Nanobody variants against a DUF4258 domain-containing protein

The target was a DUF4258 domain-containing protein from Alcaligenaceae: MSDATMLRIIRQLAQDSCNVFVTSHAKKRMKQRRITLMQVLSCLRRGAIAERAHQDINGDWKCTMLYRWAGDEVSVAAALHRDNDGEWIAVVTVF

The starting nanobody, numbered sequentially along its chain, was: DVQLVESGGGLVQPGGSLRLSCAASGFTFSIYEMGWFRQAPGKEREFIGAIMLRDGIEFYAVSEWGRFTISRDNSKNTLYLQMNSLRPEDTAVYYCAAGRRTGPVSPAYYEYWGQGTLVTVSS

Here is the predicted structure of the unmutated complex.
């Protein structure tokens, strides 16, 4: 999958926060770094790919997205996970 | 003989908090994906939150980030929903659900459901 295609899918899915799942690790990182869910959603909705899309052993597409706004910077390690009815975004970590 | 039994519902004032519990039995709790749904009278069943599994890693989503928190305790085979800053529009019957590979928001993929617990948010 191209970076452009992955970005389009991530942006579409992130419009509904019910499609965005966060690991326990990412939740801890958000608390530690004072990163809010709104910043994570903004990164998924408006950010750019900072590390190119790649496919892991399970066939899930992964990338790192970056969003800069008003002097703040958020990076999100994201994966596209597929189930029986479609795709959802997994936020693996933030930094 | 799978059973899901919700508890913790009741009457609470706006702005209040409740913790719902779902006691599970009859299946291997740690390998099932679990969710919370609600249904108000005359409305369709609505997604509230889920715990999904991928490669043994738990992933969490809720419909109301900041107000709702979903969690589970594998040693007690219990799923939880913490609801804060409750509003009258949160009034509904809340259902616990379990499945093995589901779309996180689709009730059609959950194999097992509890009987529900009523939450009423009113002055």
């Amino acid at each position: 999958m191209s970076d452009a295609t992955m970005l389009r899918i991530i942006r579409q899915l992130a419009q509904d926060s019910c499609n965005v799942f966060v690991t326990s690790h990412a939740k801890k990182r958000m608390k530690q770094r004072r990163i809010t869910l709104m910043q994570v959603l903004s990164c998924l909705r408006r950010g750019a790919i900072a590390e190119r899309a790649h496919q892991d052993i399970n066939g899930d597409w992964k990338c790192t997205m970056l969003y800069r706004w008003a002097g703040d910077e958020v990076s999100v390690a994201a994966a596209l996970h597929r189930d029986n009815d479609g795709e959802w975004i997994a936020v693996v970590t933030v930094f | 003989d799978v059973q899901l039994v919700e508890s913790g519902g009741g009457l609470v004032q706006p702005g209040g908090s409740l913790r719902l519990s779902c006691a599970a039995s009859g299946f291997t709790f740690s390998i099932y994906e679990m969710g919370w749904f609600r249904q108000a009278p005359g409305k369709e069943r609505e997604f509230i939150g889920a715990i999904m599994l991928r490669d043994g890693i738990e992933f969490y989503a809720v419909s109301e980030w900041g107000r709702f928190t979903i969690s589970r305790d594998n040693s007690k085979n219990t799923l939880y929903l913490q609801m804060n800053s409750l509003r009258p529009e949160d009034t509904a019957v809340y259902y616990c659900a379990a499945g093995r590979r589901t779309g996180p928001v689709s009730p059609a993929y959950y194999e097992y459901w509890g009987q529900g617990t009523l939450v009423t948010v009113s002055s």

None of these binders was made or tested; all structures and binding effects are predictions.

The first variant, D55S in the binder's CDR2, left predicted binding unchanged. Asp55 had hydrogen-bonded to target Asn58, whereas serine found no stable partner. The binder shifted, with its framework Phe47 moving from target Cys18 to Phe21, so new contacts may have offset the loss. The starting design remained the running best.

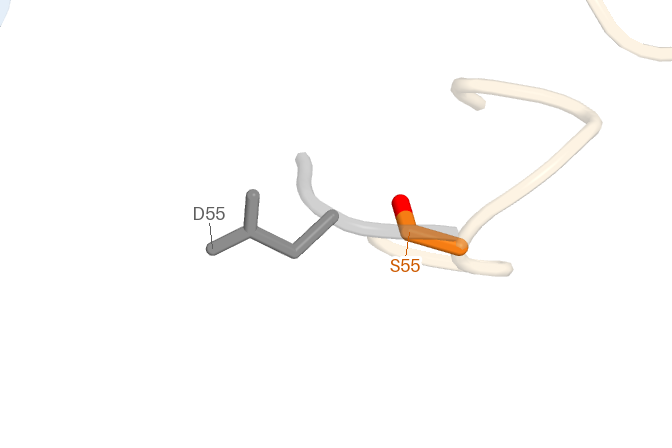
D55S, with the old binder laid onto the new pose, the old side chain gray and the new one orange; target residues, blue in other close-ups, are too distant to be drawn. Dashes in these pictures mark polar contacts in a single prediction; the discussion ignores those that don't recur across predictions.

Swapping R101S and S106P together in CDR3 was predicted to impair binding. Binder Arg101 and Ser106 had only grazed target Asn84 and Asp85, respectively, and the variant could not be placed reliably. Proline may have distorted the loop, but neither swap was tried alone.

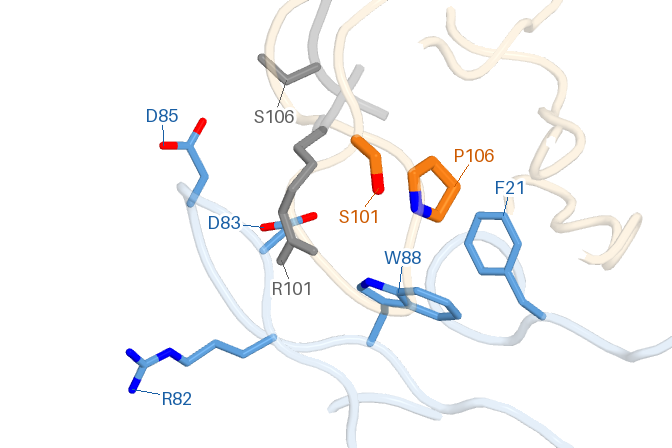
R101S and S106P laid onto the earlier pose, with target Phe21, Arg82, Asp83, Asp85 and Trp88.

For R54H in CDR2, the predicted effect was negative. Arg54 had formed a salt bridge with target Asp60 and rested against target His81. Histidine is shorter and mostly uncharged, but with no dependable pose, its contacts were unknown.

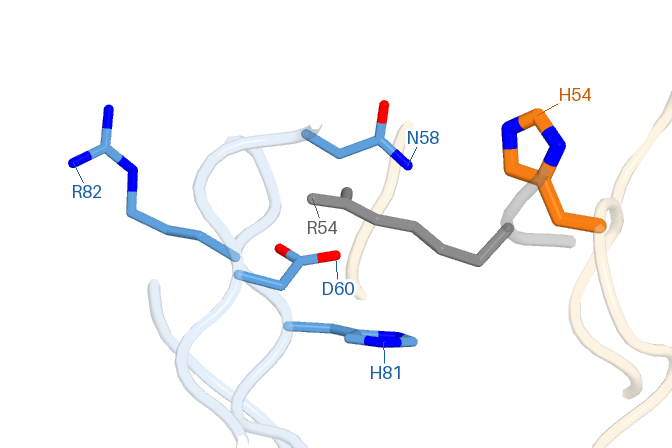
R54H laid onto the earlier pose, with target Asn58, Asp60, His81 and Arg82.

R54N, at the same position, had a neutral predicted effect. Asparagine kept neither the salt bridge nor the His81 contact, but the binder settled differently, and its Glu58 gained a backbone hydrogen bond to target Ser24. The salt bridge therefore seemed dispensable when other contacts could compensate.

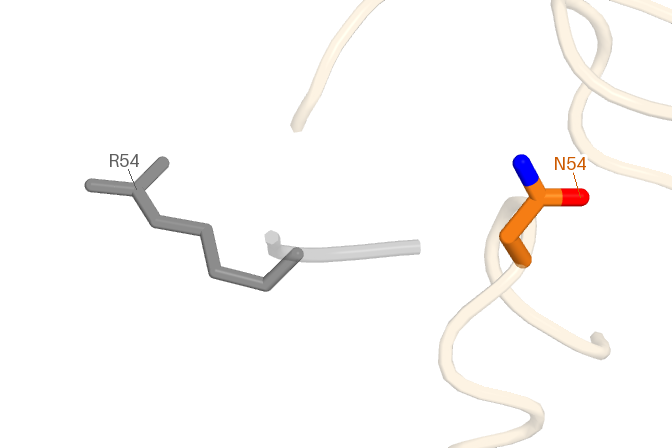
R54N, with the old binder laid onto the new pose and no target residue near enough to draw.

With E58T in CDR2, predicted binding was about the same. Glu58 had only brushed target Val22, Thr23 and Ser24, so there may have been little to lose. The variant's pose was too uncertain to show what threonine did.

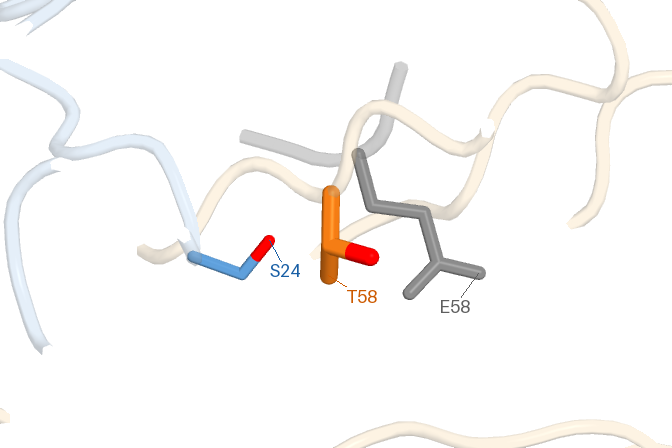
E58T beside target Ser24.

The neighboring swap I57V also left predicted binding unchanged. Valine, one carbon smaller, lay against target Thr23 as isoleucine had, suggesting that the extra carbon mattered little. Binder Tyr60 gained a hydrogen bond to target Ser24 without evident benefit.

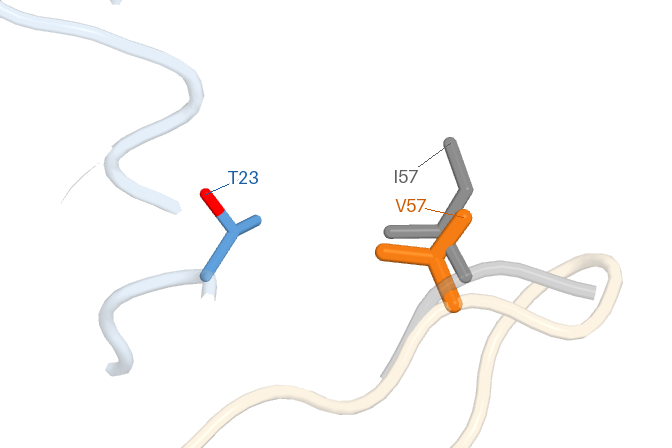
I57V beside target Thr23.

E58G was predicted neither to improve nor to impair binding. Where glutamate had made only glancing contact, glycine formed a backbone-to-backbone hydrogen bond with target Ser24. The pose shifted, however, separating binder Met52 from target Phe21 and binder Arg54 from target His81. Gains and losses may have balanced.

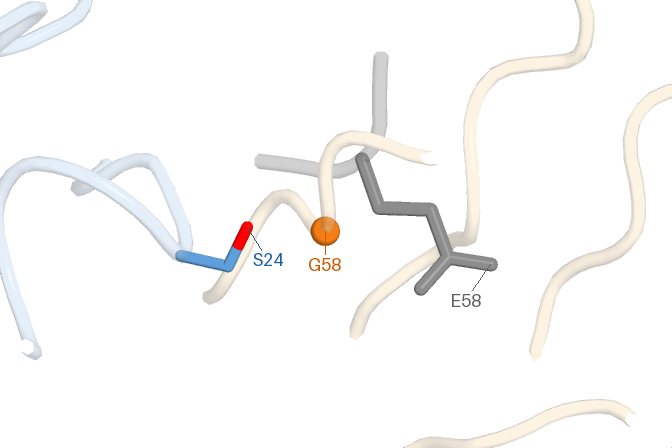
E58G beside target Ser24.

A50F in CDR2 reduced predicted binding. Ala50 had sat just within reach of target Phe21, and the variant had no reliable pose. A plausible reading is that the gap there was too small for another aromatic ring.

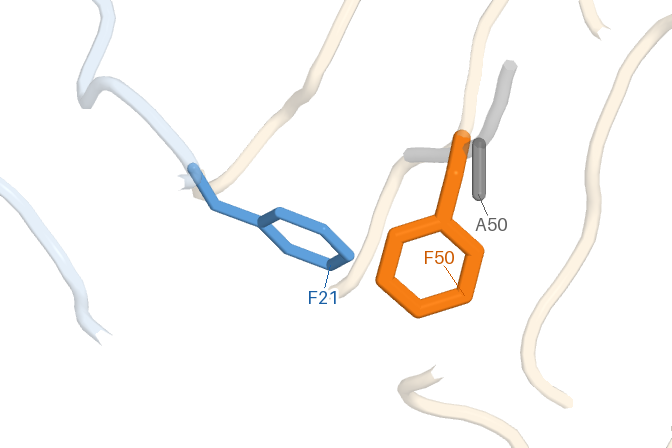
A50F beside target Phe21.

In CDR3, T102R made no appreciable difference to predicted binding. Threonine had scarcely reached target Asp83, while arginine lay against it and formed a salt bridge. Binder Trp65 also met target Lys27. Exposed charge pairs often yield little because both partners must shed water, which may have applied here.

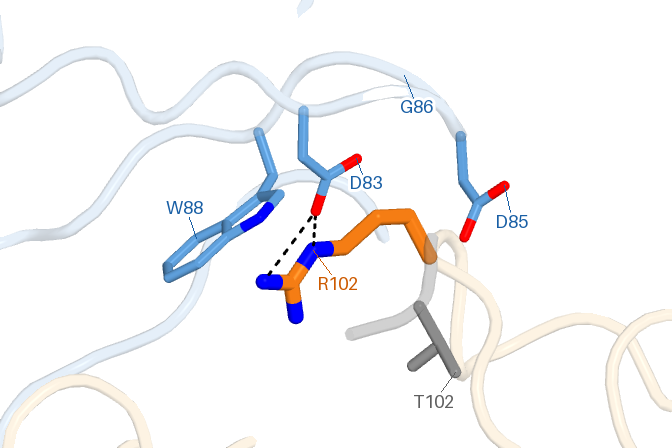
T102R with target Asp83, Asp85, Gly86 and Trp88.

Back in CDR2, R54L was predicted to impair binding. Leucine cannot replace arginine's salt bridge to target Asp60, and no trustworthy pose emerged. Since asparagine had been tolerated, lost charge was probably not the whole cause; leucine and histidine may have been harder to accommodate in a shifted pose. The starting design was still the running best.

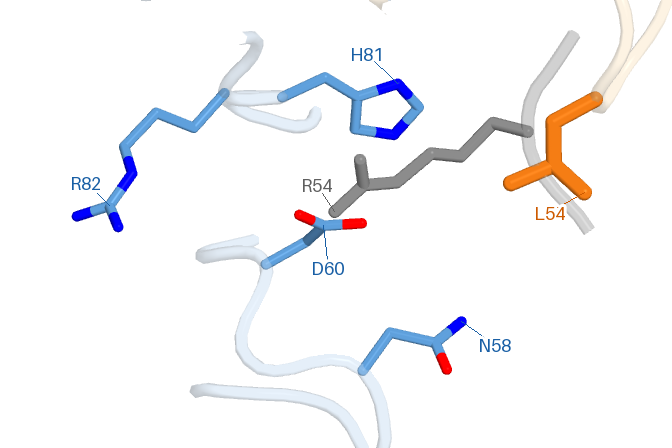
R54L laid onto the earlier pose, with target Asn58, Asp60, His81 and Arg82.

The next variant combined E58I in CDR2 with P104H in CDR3, and predicted binding improved. Unlike the loosely engaged glutamate, Ile58 paired its backbone with that of target Ser24. Pro104 had leaned on target Phe21, whereas His104 hydrogen-bonded to target Asp83, whose carboxylate suits a donor side chain. As the pose shifted, binder Phe47 moved from target Cys18 to Phe21 and binder Val62 met target Ser17 and Leu37, while binder Met52 and Arg54 left target Phe21 and His81, respectively.

Much of this rearrangement had also accompanied the neutral E58G, so it was unlikely to explain the gain alone, and the credit could not be divided between the swaps. Both were carried forward in the new running best.

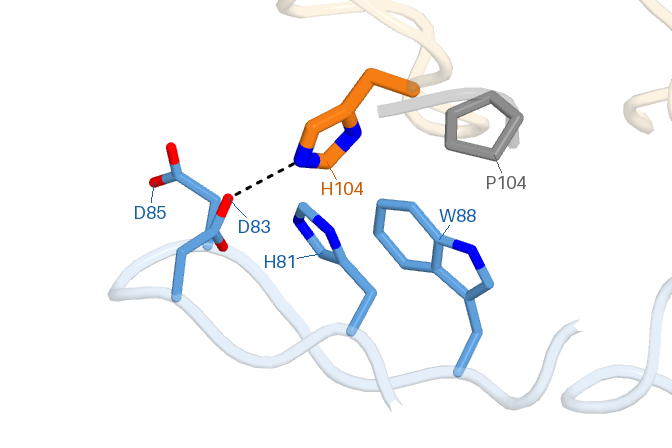
P104H, with the old binder laid onto the new pose, near target His81, Asp83, Asp85 and Trp88.

On that background, G103W in CDR3 had a positive predicted effect. Glycine had hardly touched target Trp88, but tryptophan lay against both Phe21 and Trp88 of the target. Its broad ring probably covered aromatic surface that glycine had left open. Binder Ile58 also settled against target Ser24, and G103W joined the running best.

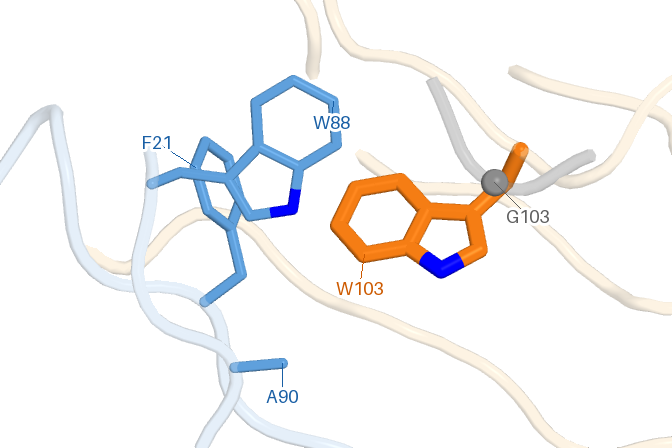
G103W with target Phe21, Trp88 and Ala90.

Replacing that tryptophan through W103I reduced predicted binding. Isoleucine lost the contact with target Phe21 and only skimmed Trp88, much as glycine had. Being hydrophobic was apparently not enough here without the reach and flat face of the ring.

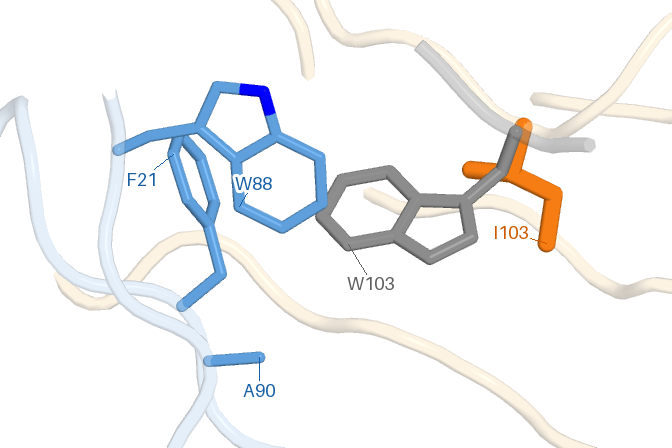
W103I with target Phe21, Trp88 and Ala90.

When F59V in CDR2 was paired with W103I, the predicted effect was again negative. Phe59 had rested on target Thr23 and Ala90, while valine made only faint contact with target Phe21, Val22 and Thr23. Ile103 again gave up tryptophan's aromatic packing. Because W103I was unfavorable by itself, valine's share remained unclear.

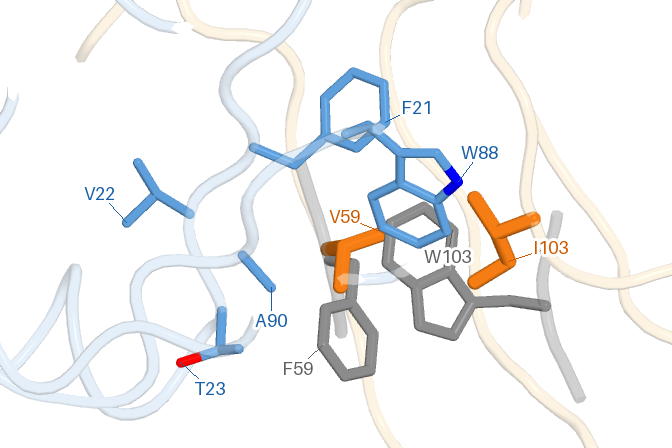
F59V and W103I with target Phe21, Val22, Thr23, Trp88 and Ala90.

The single swap F59L was predicted to improve binding. Leucine kept the contact with target Thr23 and exchanged Ala90 for the target's Phe21 and Trp88. A smaller, more flexible hydrophobic side chain may have fitted against those rings better than phenylalanine did. This variant became the running best.

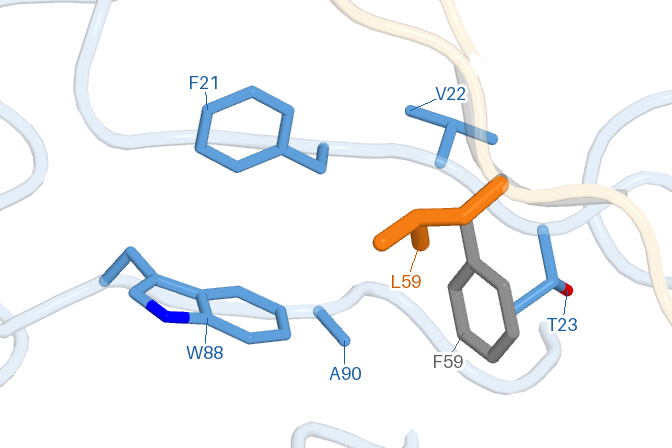
F59L with target Phe21, Val22, Thr23, Trp88 and Ala90.

Combining L59W with the CDR3 swap S106K greatly reduced predicted binding. Trp59 still met target Phe21 and Thr23 but lost Trp88. Ser106 had lain at the fringe of target Asp85, and lysine made no lasting contact despite its complementary charge. Crowding at position 59 was a plausible cause, although the lysine could also have contributed.

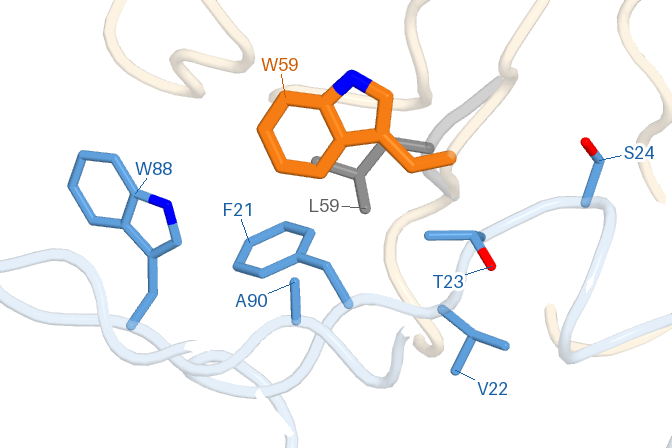
L59W with target Phe21, Val22, Thr23, Ser24, Trp88 and Ala90.

For V105L in CDR3, the predicted effect was negative. Valine and leucine both sat against target Phe21 and Trp88, so the contacts did not explain the difference.

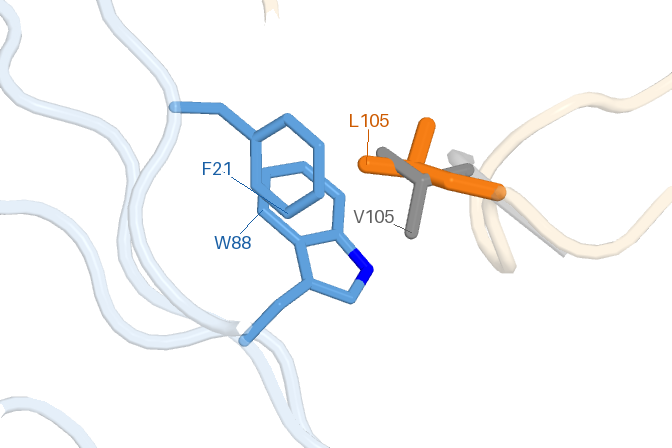
V105L with target Phe21 and Trp88.

V105M was likewise predicted to impair binding, although methionine also retained target Phe21 and Trp88 as partners. That both longer side chains fared worse suggested a snug site suited to compact, beta-branched valine, which was kept.

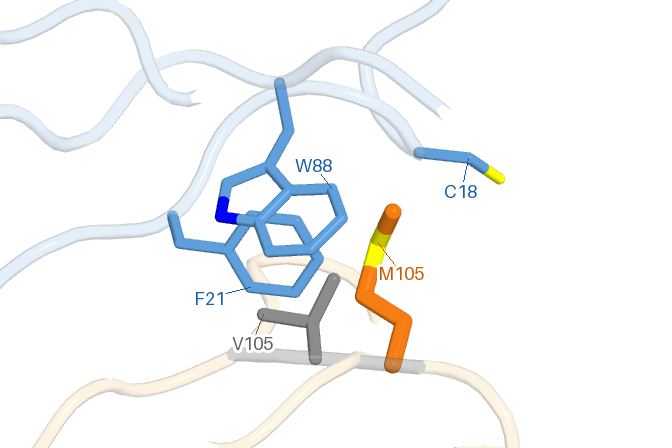
V105M with target Cys18, Phe21 and Trp88.

The best design overall carried E58I, F59L, G103W and P104H, and its predicted binding was greatly improved over the start. Its sequence was: DVQLVESGGGLVQPGGSLRLSCAASGFTFSIYEMGWFRQAPGKEREFIGAIMLRDGIILYAVSEWGRFTISRDNSKNTLYLQMNSLRPEDTAVYYCAAGRRTWHVSPAYYEYWGQGTLVTVSS

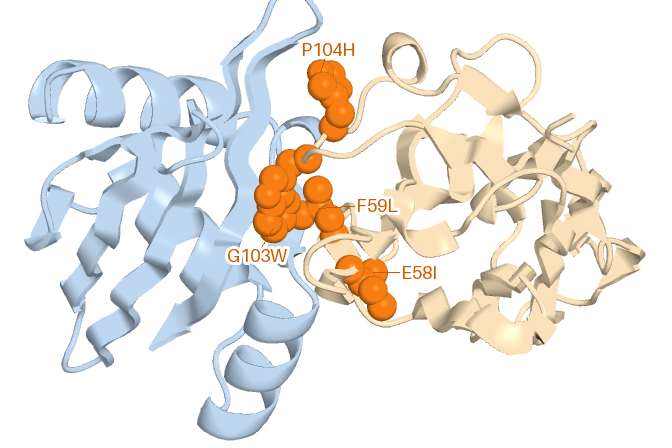
The final complex, with the target pale blue, the binder pale orange and the side chains that differ from the start as orange spheres.

The predictions favored a binder that surrounded the target's strand residues Phe21, Thr23 and Trp88 with hydrophobic side chains of well-matched size. That meant leucine at binder position 59, valine at 105 and a large aromatic ring at 103. In the confidently modelled final complex, Leu59 and Val105 covered target Phe21 and Trp88, while Trp103 had come to rest against target Thr23. The binder's framework carried much of the remaining interface: Phe47 and Ala61 met target Phe21, Val62 met target Ser17, Val20 and Leu37, and Trp65 met target Val22, Lys27, Met30 and Leu37. None of these framework positions was varied.

The favored polar contacts were backbone hydrogen bonds from binder Ile58 and Tyr60 to target Ser24 and Val22, respectively, and a hydrogen bond from binder His104 to target Asp83, though Ile58 and His104 were only assessed together. The predictions argued against a bulky ring at binder position 50, histidine or leucine at 54, isoleucine at 103 and longer side chains at 105, as well as the pairs R101S with S106P and L59W with S106K. An added salt bridge brought no predicted gain, whereas a close fit around the target's aromatic patch did.